The surface covered by this nanobody was a stretch of helix carrying basic and hydrophobic side chains, a short loop, and the beginning of the next helix, all on a DUF4351 domain-containing protein from Nocardia. Every structure and binding outcome here was computed, and none was measured in an experiment.

Target sequence: MASPTYRDDWVDGLLDQGRAEGEARGEAKMLLRALVARGFVVSDDLRTRILSTSDTEQLEAWMDKAAVADSLDVVFGD

Starting nanobody: QVQLVESGGGLVQVGGSLRLSCVVSGSNFSKADVGWYRQAPGKRREMVADIFSDGDILYAGSVKGRFTISRDNAKKTSYLQMNNVKPEDTGVYYCRLDLRGAYWGQGTQVTVSS

The predicted pose of the binder on its target:
């Protein structure tokens, strides 16, 4: 019997990658929404930085800071 | 080669309306995110509105309720409908496309006068 597990594993791998990319993209869009809701002016460079970030732990750390920060430098300052 | 051409700018009276267009060529437009930005004299270029490839929309607080962003994937075009314009809306409006990189148009001037 051809292994349906082999084909299912390949398909499942593509689906897992898509979910992870979708989760990060969703969190990045929510971060952008939170920033504009707080009245921050979002530059093209900051938008690029946020939307190109795939590390959901980083995005969530920024979200936590954005909830209380007085400035973008406090959130994104390195 | 990706090209973005904004149009529709001009002089508009306070409280009036104007519709901007961004026609895109040389790209897979339907997979791209589209943003509108503006730059007033002496200020940094700021985000005005985004329409993502999945249809999600985001507005800067200063334009929410007054501006409407849309896209027509068949025409590879994004529109920014500007209603109830204010003097603060004066500036050069840029279309930005995000796919595998960022692409910018040349900009179109909008001037709000009383």
């Amino acid at each position: 019997m051809a292994s349906p597990t082999y084909r299912d594993d390949w398909v499942d791998g593509l689906l897992d990658q898509g979910r992870a990319e979708g989760e990060a993209r969703g969190e990045a869009k929510m971060l952008l929404r939170a920033l504009v809701a707080r009245g921050f002016v979002v530059s093209d460079d900051l938008r690029t930085r946020i939307l190109s970030t795939s590390d959901t732990e980083q995005l969530e750390a920024w979200m936590d800071k954005a909830a209380v920060a007085d400035s973008l430098d406090v959130v994104f300052g390195d | 080669q990706v090209q973005l051409v904004e149009s529709g700018g001009g002089l508009v009276q306070v409280g009036g309306s104007l519709r901007l267009s961004c026609v895109v060529s040389g790209s897979n437009f339907s997979k791209a995110d589209v943003g509108w930005y503006r730059q007033a004299p002496g200020k940094r270029r700021e985000m005005v509105a985004d329409i993502f490839s999945d249809g999600d929309i985001l507005y800067a607080g200063s334009v929410k309720g007054r501006f409407t962003i849309s896209r027509d994937n068949a025409k590879k075009t994004s529109y920014l409908q500007m209603n109830n314009v204010k003097p603060e809306d004066t500036g050069v409006y840029y279309c930005r496309l995000d796919l595998r990189g960022a692409y910018w148009g040349q900009g179109t001037q909008v001037t709000v006068s009383s």

Numbering runs sequentially along each chain, without an antibody scheme, and all substitutions were in the binder. At the start, its CDR2 lay against target K29, L32, R33 and V36, its framework met target V41, V42 and D44, and its D50 and D98 flanked target R47.

The first variant, D33E+L58P, ranked about level with the starting design, which remained the parent sequence. In CDR1, the longer E33 kept the salt bridge to target R25 and also reached K29. In CDR2, L58 had rested on target L32, R33 and V36, whereas proline lay against R47 and L51. The binder had adopted a different pose, so the tie said little about proline in the original site.

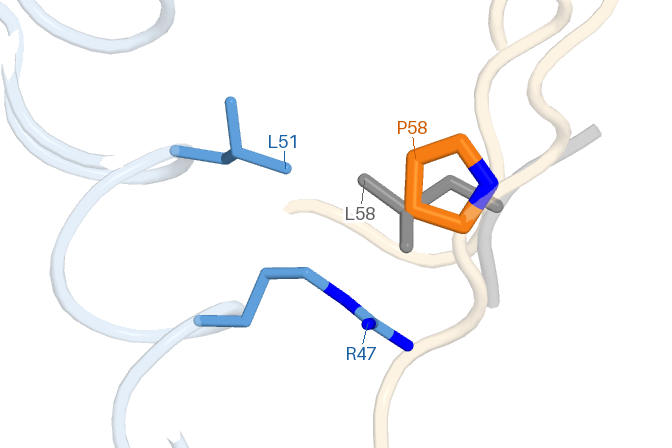
L58P near target R47 and L51, with the old binder laid onto the new pose and, as in all close-ups, the old side chain gray, the new one orange and target residues blue. Here and below, any dashes link polar atoms that lie close in one sampled model; the text goes by what most predictions agree on, which may be fewer bonds.

D50E ranked higher and became the parent sequence. This CDR2 residue gave up its packing against target R47 but kept the salt bridge. R47 also gained a salt bridge to binder D33 and packing from M47 and D98, while binder E46 lost touch with target V41. The extra methylene probably let the arginine settle where more of the binder could reach it.

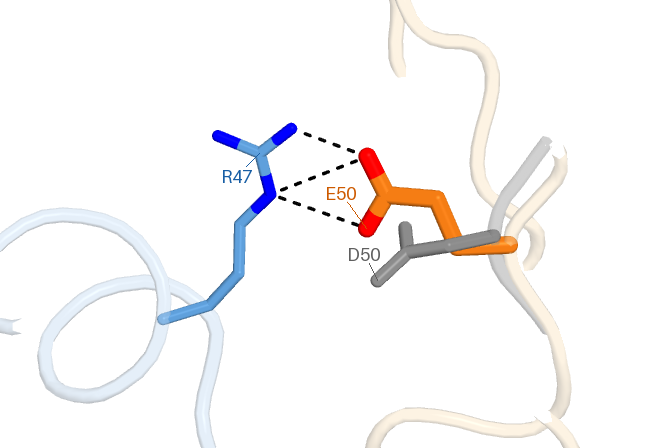
D50E beside target R47.

With I57T+D98I, the predicted binding was far weaker, and the pair was dropped. The backbone of I57 in CDR2 had hydrogen-bonded to target R33, and D98 in CDR3 had packed and paired with R47. No reliable pose emerged, so the cost could not be divided between the substitutions.

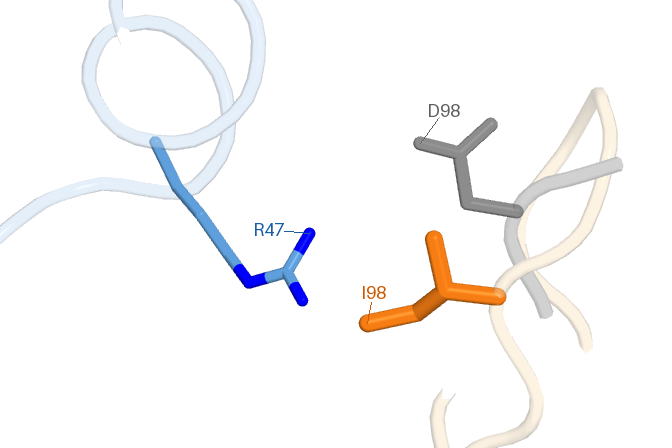
D98I beside target R47.

S53A+L58I made no clear difference to the ranking and was not kept. S53 in CDR2 had only grazed target R25, and alanine made no lasting contact. Isoleucine covered L32, R33 and V36 as leucine had, suggesting that this patch accepted a similar hydrophobic side chain. Binder E46 also regained target V41.

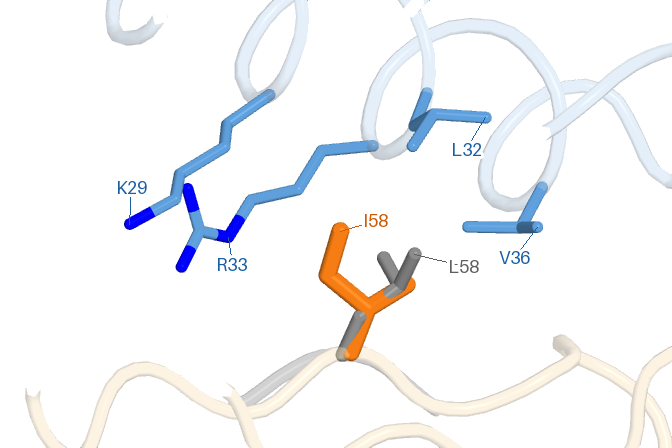
L58I among target K29, L32, R33 and V36.

L58S+D98R ranked far below the parent sequence. The complex could not be modelled with confidence. Serine removed the hydrophobic bulk that had covered target L32 and V36, and arginine put a positive charge where an acid had paired with R47. Either could have been responsible.

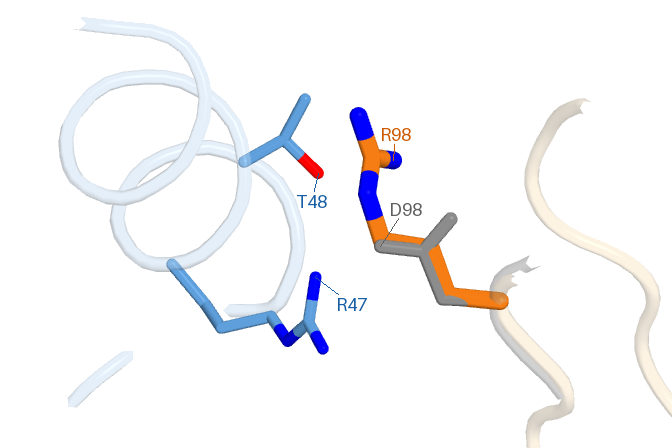
D98R near target R47 and T48, with the variant laid onto the earlier design's pose.

A102D was predicted to bind more tightly and was carried forward. The CDR3 alanine had made no steady contact, while aspartate hydrogen-bonded to target T48. Binder R45 added a backbone hydrogen bond with target D44, E46 packed against V41, and R96 against R47. The benefit may have come from this wider settling as much as from the new bond.

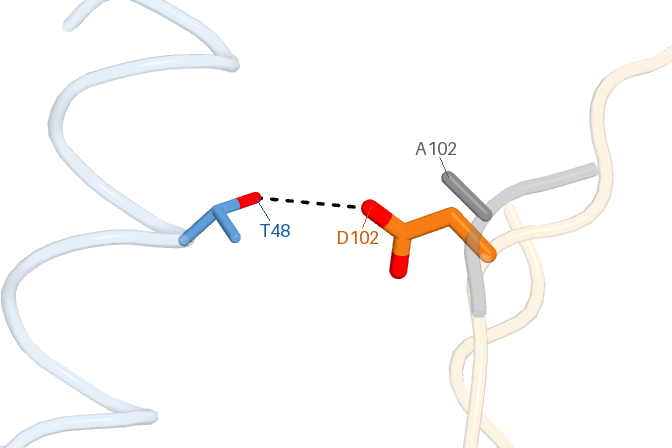
A102D beside target T48.

For E50I+L58V, the ranking fell sharply. Isoleucine could not replace the salt bridge from E50 to target R47, and valine offered less reach than leucine toward L32, R33 and V36. Both were plausible costs, but there was no dependable pose to inspect.

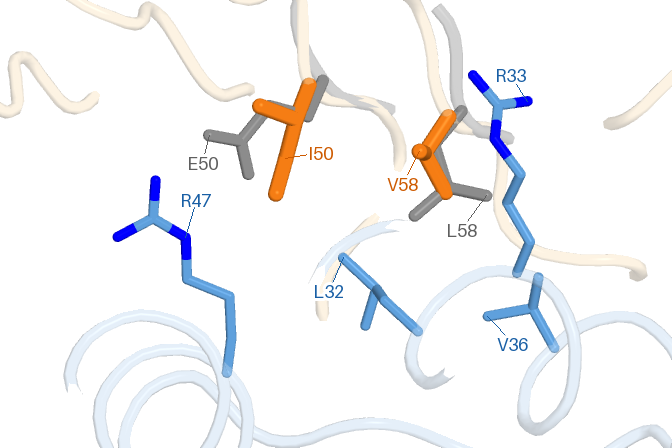
E50I and L58V with target L32, R33, V36 and R47.

D54A+L58P was predicted to bind much more weakly. Alanine removed the CDR2 acid that paired with target K29, and proline replaced the leucine on the hydrophobic patch, leaving no convincing placement for the binder. Proline had been tolerated earlier, but in another background and pose, so D54A could not take the blame alone.

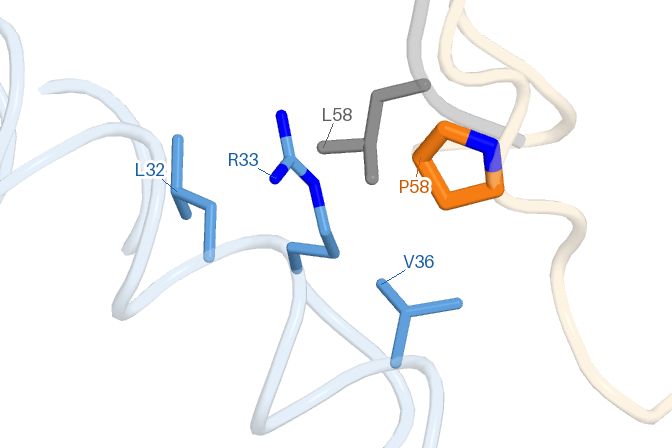
L58P beside target L32, R33 and V36.

Y59W ranked lower and was set aside. Tyrosine and tryptophan alike only brushed target V36 from CDR2. Binder F52 gained packing on target L51, while binder R45 lost its backbone bond with D44. The larger ring may have shifted the binder, though its own contacts did not explain the result.

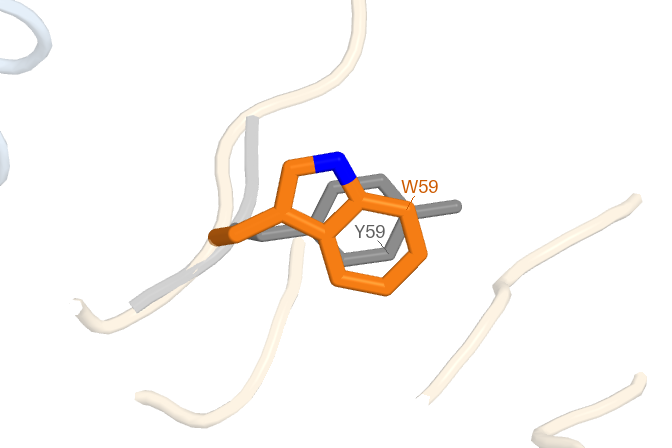
Y59W, with no target residue close enough to be drawn.

On its own, I57T weakened the predicted binding. The backbone hydrogen bond to target R33 survived, but binder R45 lost its backbone bond with D44, and binder D102 its bond to T48. Isoleucine perhaps helped indirectly, by supporting the binder's shape. This drop was smaller than that of I57T+D98I, although the parent sequences differed.

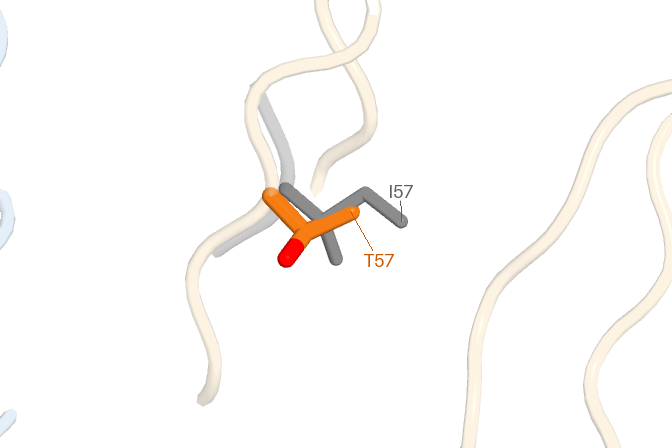
I57T, with no target residue near enough to be shown.

N28I+D98T ranked higher, and both substitutions entered the parent sequence. Position 28 in CDR1 made no steady contact before or after. T98 still packed against target R47 despite giving up the salt bridge. Binder R96 traded packing on R47 for a hydrogen bond to the backbone of target D44, and D102 lost its bond to T48. A small polar residue may have sufficed at 98 with D33 and E50 already pairing with R47, but neither substitution was tested alone.

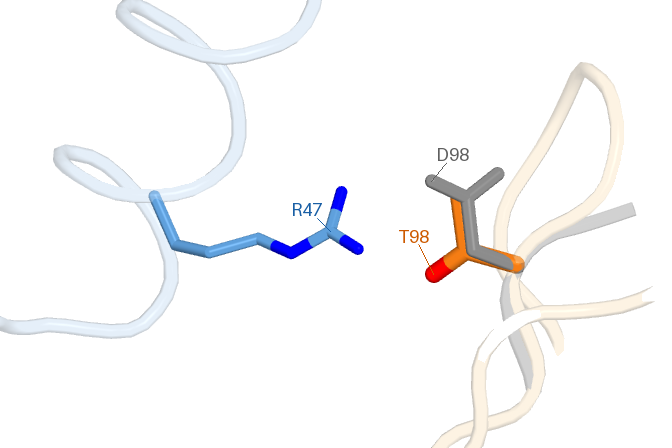
D98T beside target R47.

E50D+T98D, which restored the starting aspartates, ranked much lower. Both formed salt bridges with target R47, and binder Y37 and R96 made new contacts with it. However, binder M47 lost its packing on R47, and R96 its bond to the D44 backbone. The arrangement around the arginine seemed to matter more than added charge pairing, consistent with the earlier gain from D50E.

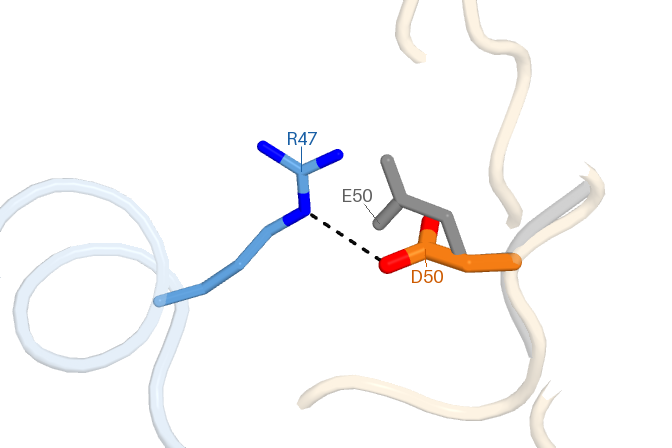
E50D beside target R47.

R96T was predicted to bind far more weakly. From CDR3, the arginine had hydrogen-bonded to target T48 and the D44 backbone, despite sitting near the like charge of R47. Threonine made no stable contact, and a new hydrogen bond from binder T98 to R47 did not compensate. Arginine's reach and hydrogen bonding apparently outweighed the repulsion.

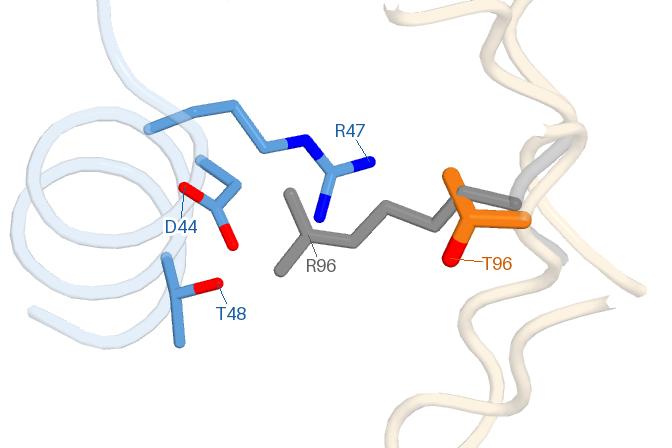
R96T with target D44, R47 and T48.

D56W+R96K fell far down the ranking. D56 in CDR2 had packed and paired with target K29, and tryptophan replaced that charge with bulk. Lysine kept the charge at 96 but lacked arginine's branched hydrogen-bonding tip. Without a trustworthy pose, their effects could not be separated.

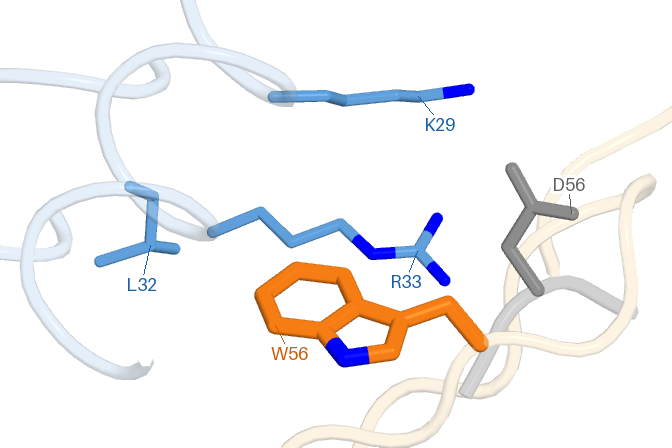
D56W near target K29, L32 and R33.

The predicted binding of F52D was much weaker. The CDR2 phenylalanine had packed against target K29, and aspartate formed a salt bridge with it instead, as did binder D33. Meanwhile, binder D54 lost its salt bridge to K29, D56 its packing there, and M47 its packing on target R47, although T98 gained a hydrogen bond to R47. The ring had probably held the lysine's hydrocarbon stem in place for the surrounding acids.

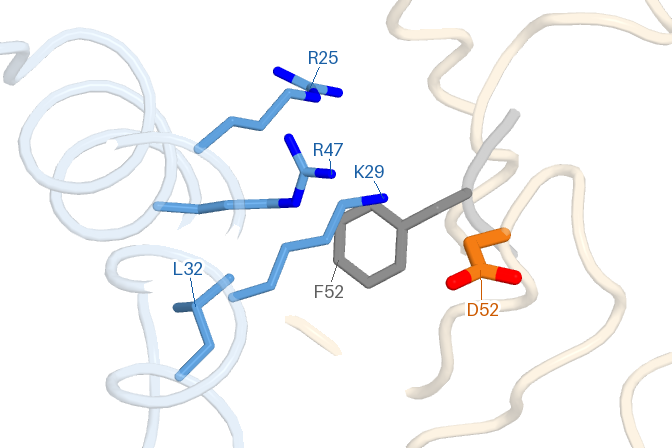
F52D with target R25, K29, L32 and R47.

Y59F+R96K ranked below the parent sequence. Phenylalanine grazed target V36 just as tyrosine had. K96 remained near the positive R47 but lost the hydrogen bonds to D44 and T48. Binder R45 also lost its backbone bond and salt bridge with target D44, and T98 its packing on R47. This fitted a preference for arginine at 96, though Y59F may have contributed.

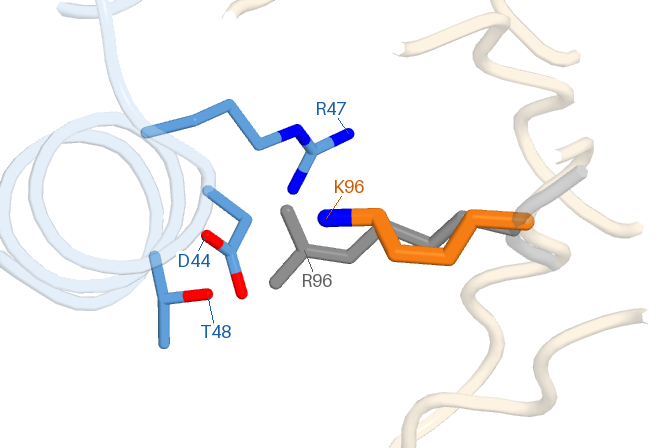
R96K with target D44, R47 and T48.

The best design overall carried N28I+D50E+D98T+A102D. It ranked far above the starting nanobody and had a confidently predicted interface.

Final nanobody: QVQLVESGGGLVQVGGSLRLSCVVSGSIFSKADVGWYRQAPGKRREMVAEIFSDGDILYAGSVKGRFTISRDNAKKTSYLQMNNVKPEDTGVYYCRLTLRGDYWGQGTQVTVSS

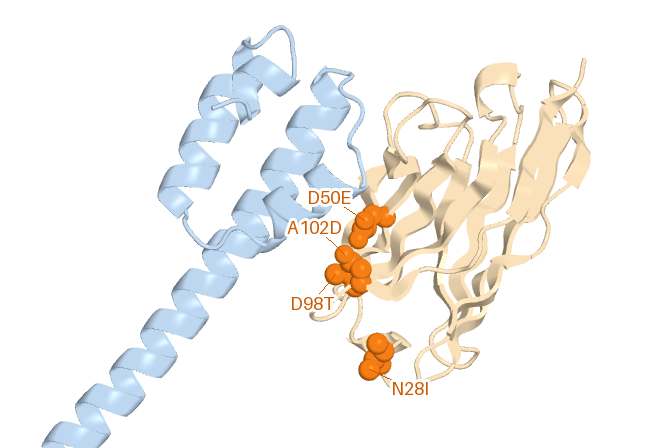
The whole final complex, with the target pale blue, the binder pale orange and side chains that differ from the start as orange spheres.

The predictions favored a binder that met this target's basic residues with well-placed acids and nonpolar packing together. Target R47 was best served by glutamate at binder position 50, alongside D33, M47 and T98, with D33 also reaching target R25. Target K29 suited an aromatic ring at 52 with acids at 54 and 56, while the L32, R33 and V36 patch accepted leucine or isoleucine at 58. Arginine was preferred at 96, reaching target T48 and the D44 backbone. Binder I57, Y59 and D102 were favored for less direct reasons, and framework residues Y37, R44, R45, E46, M47 and W104 covered the target from V41 to D45.

The changes to avoid were swapping the ring at 52 for another acid, shortening 96, and returning to aspartate at both 50 and 98. Small residues at 58 and removal of the acids at 50, 54 or 56 also looked risky, although those were only tested in combination with other substitutions.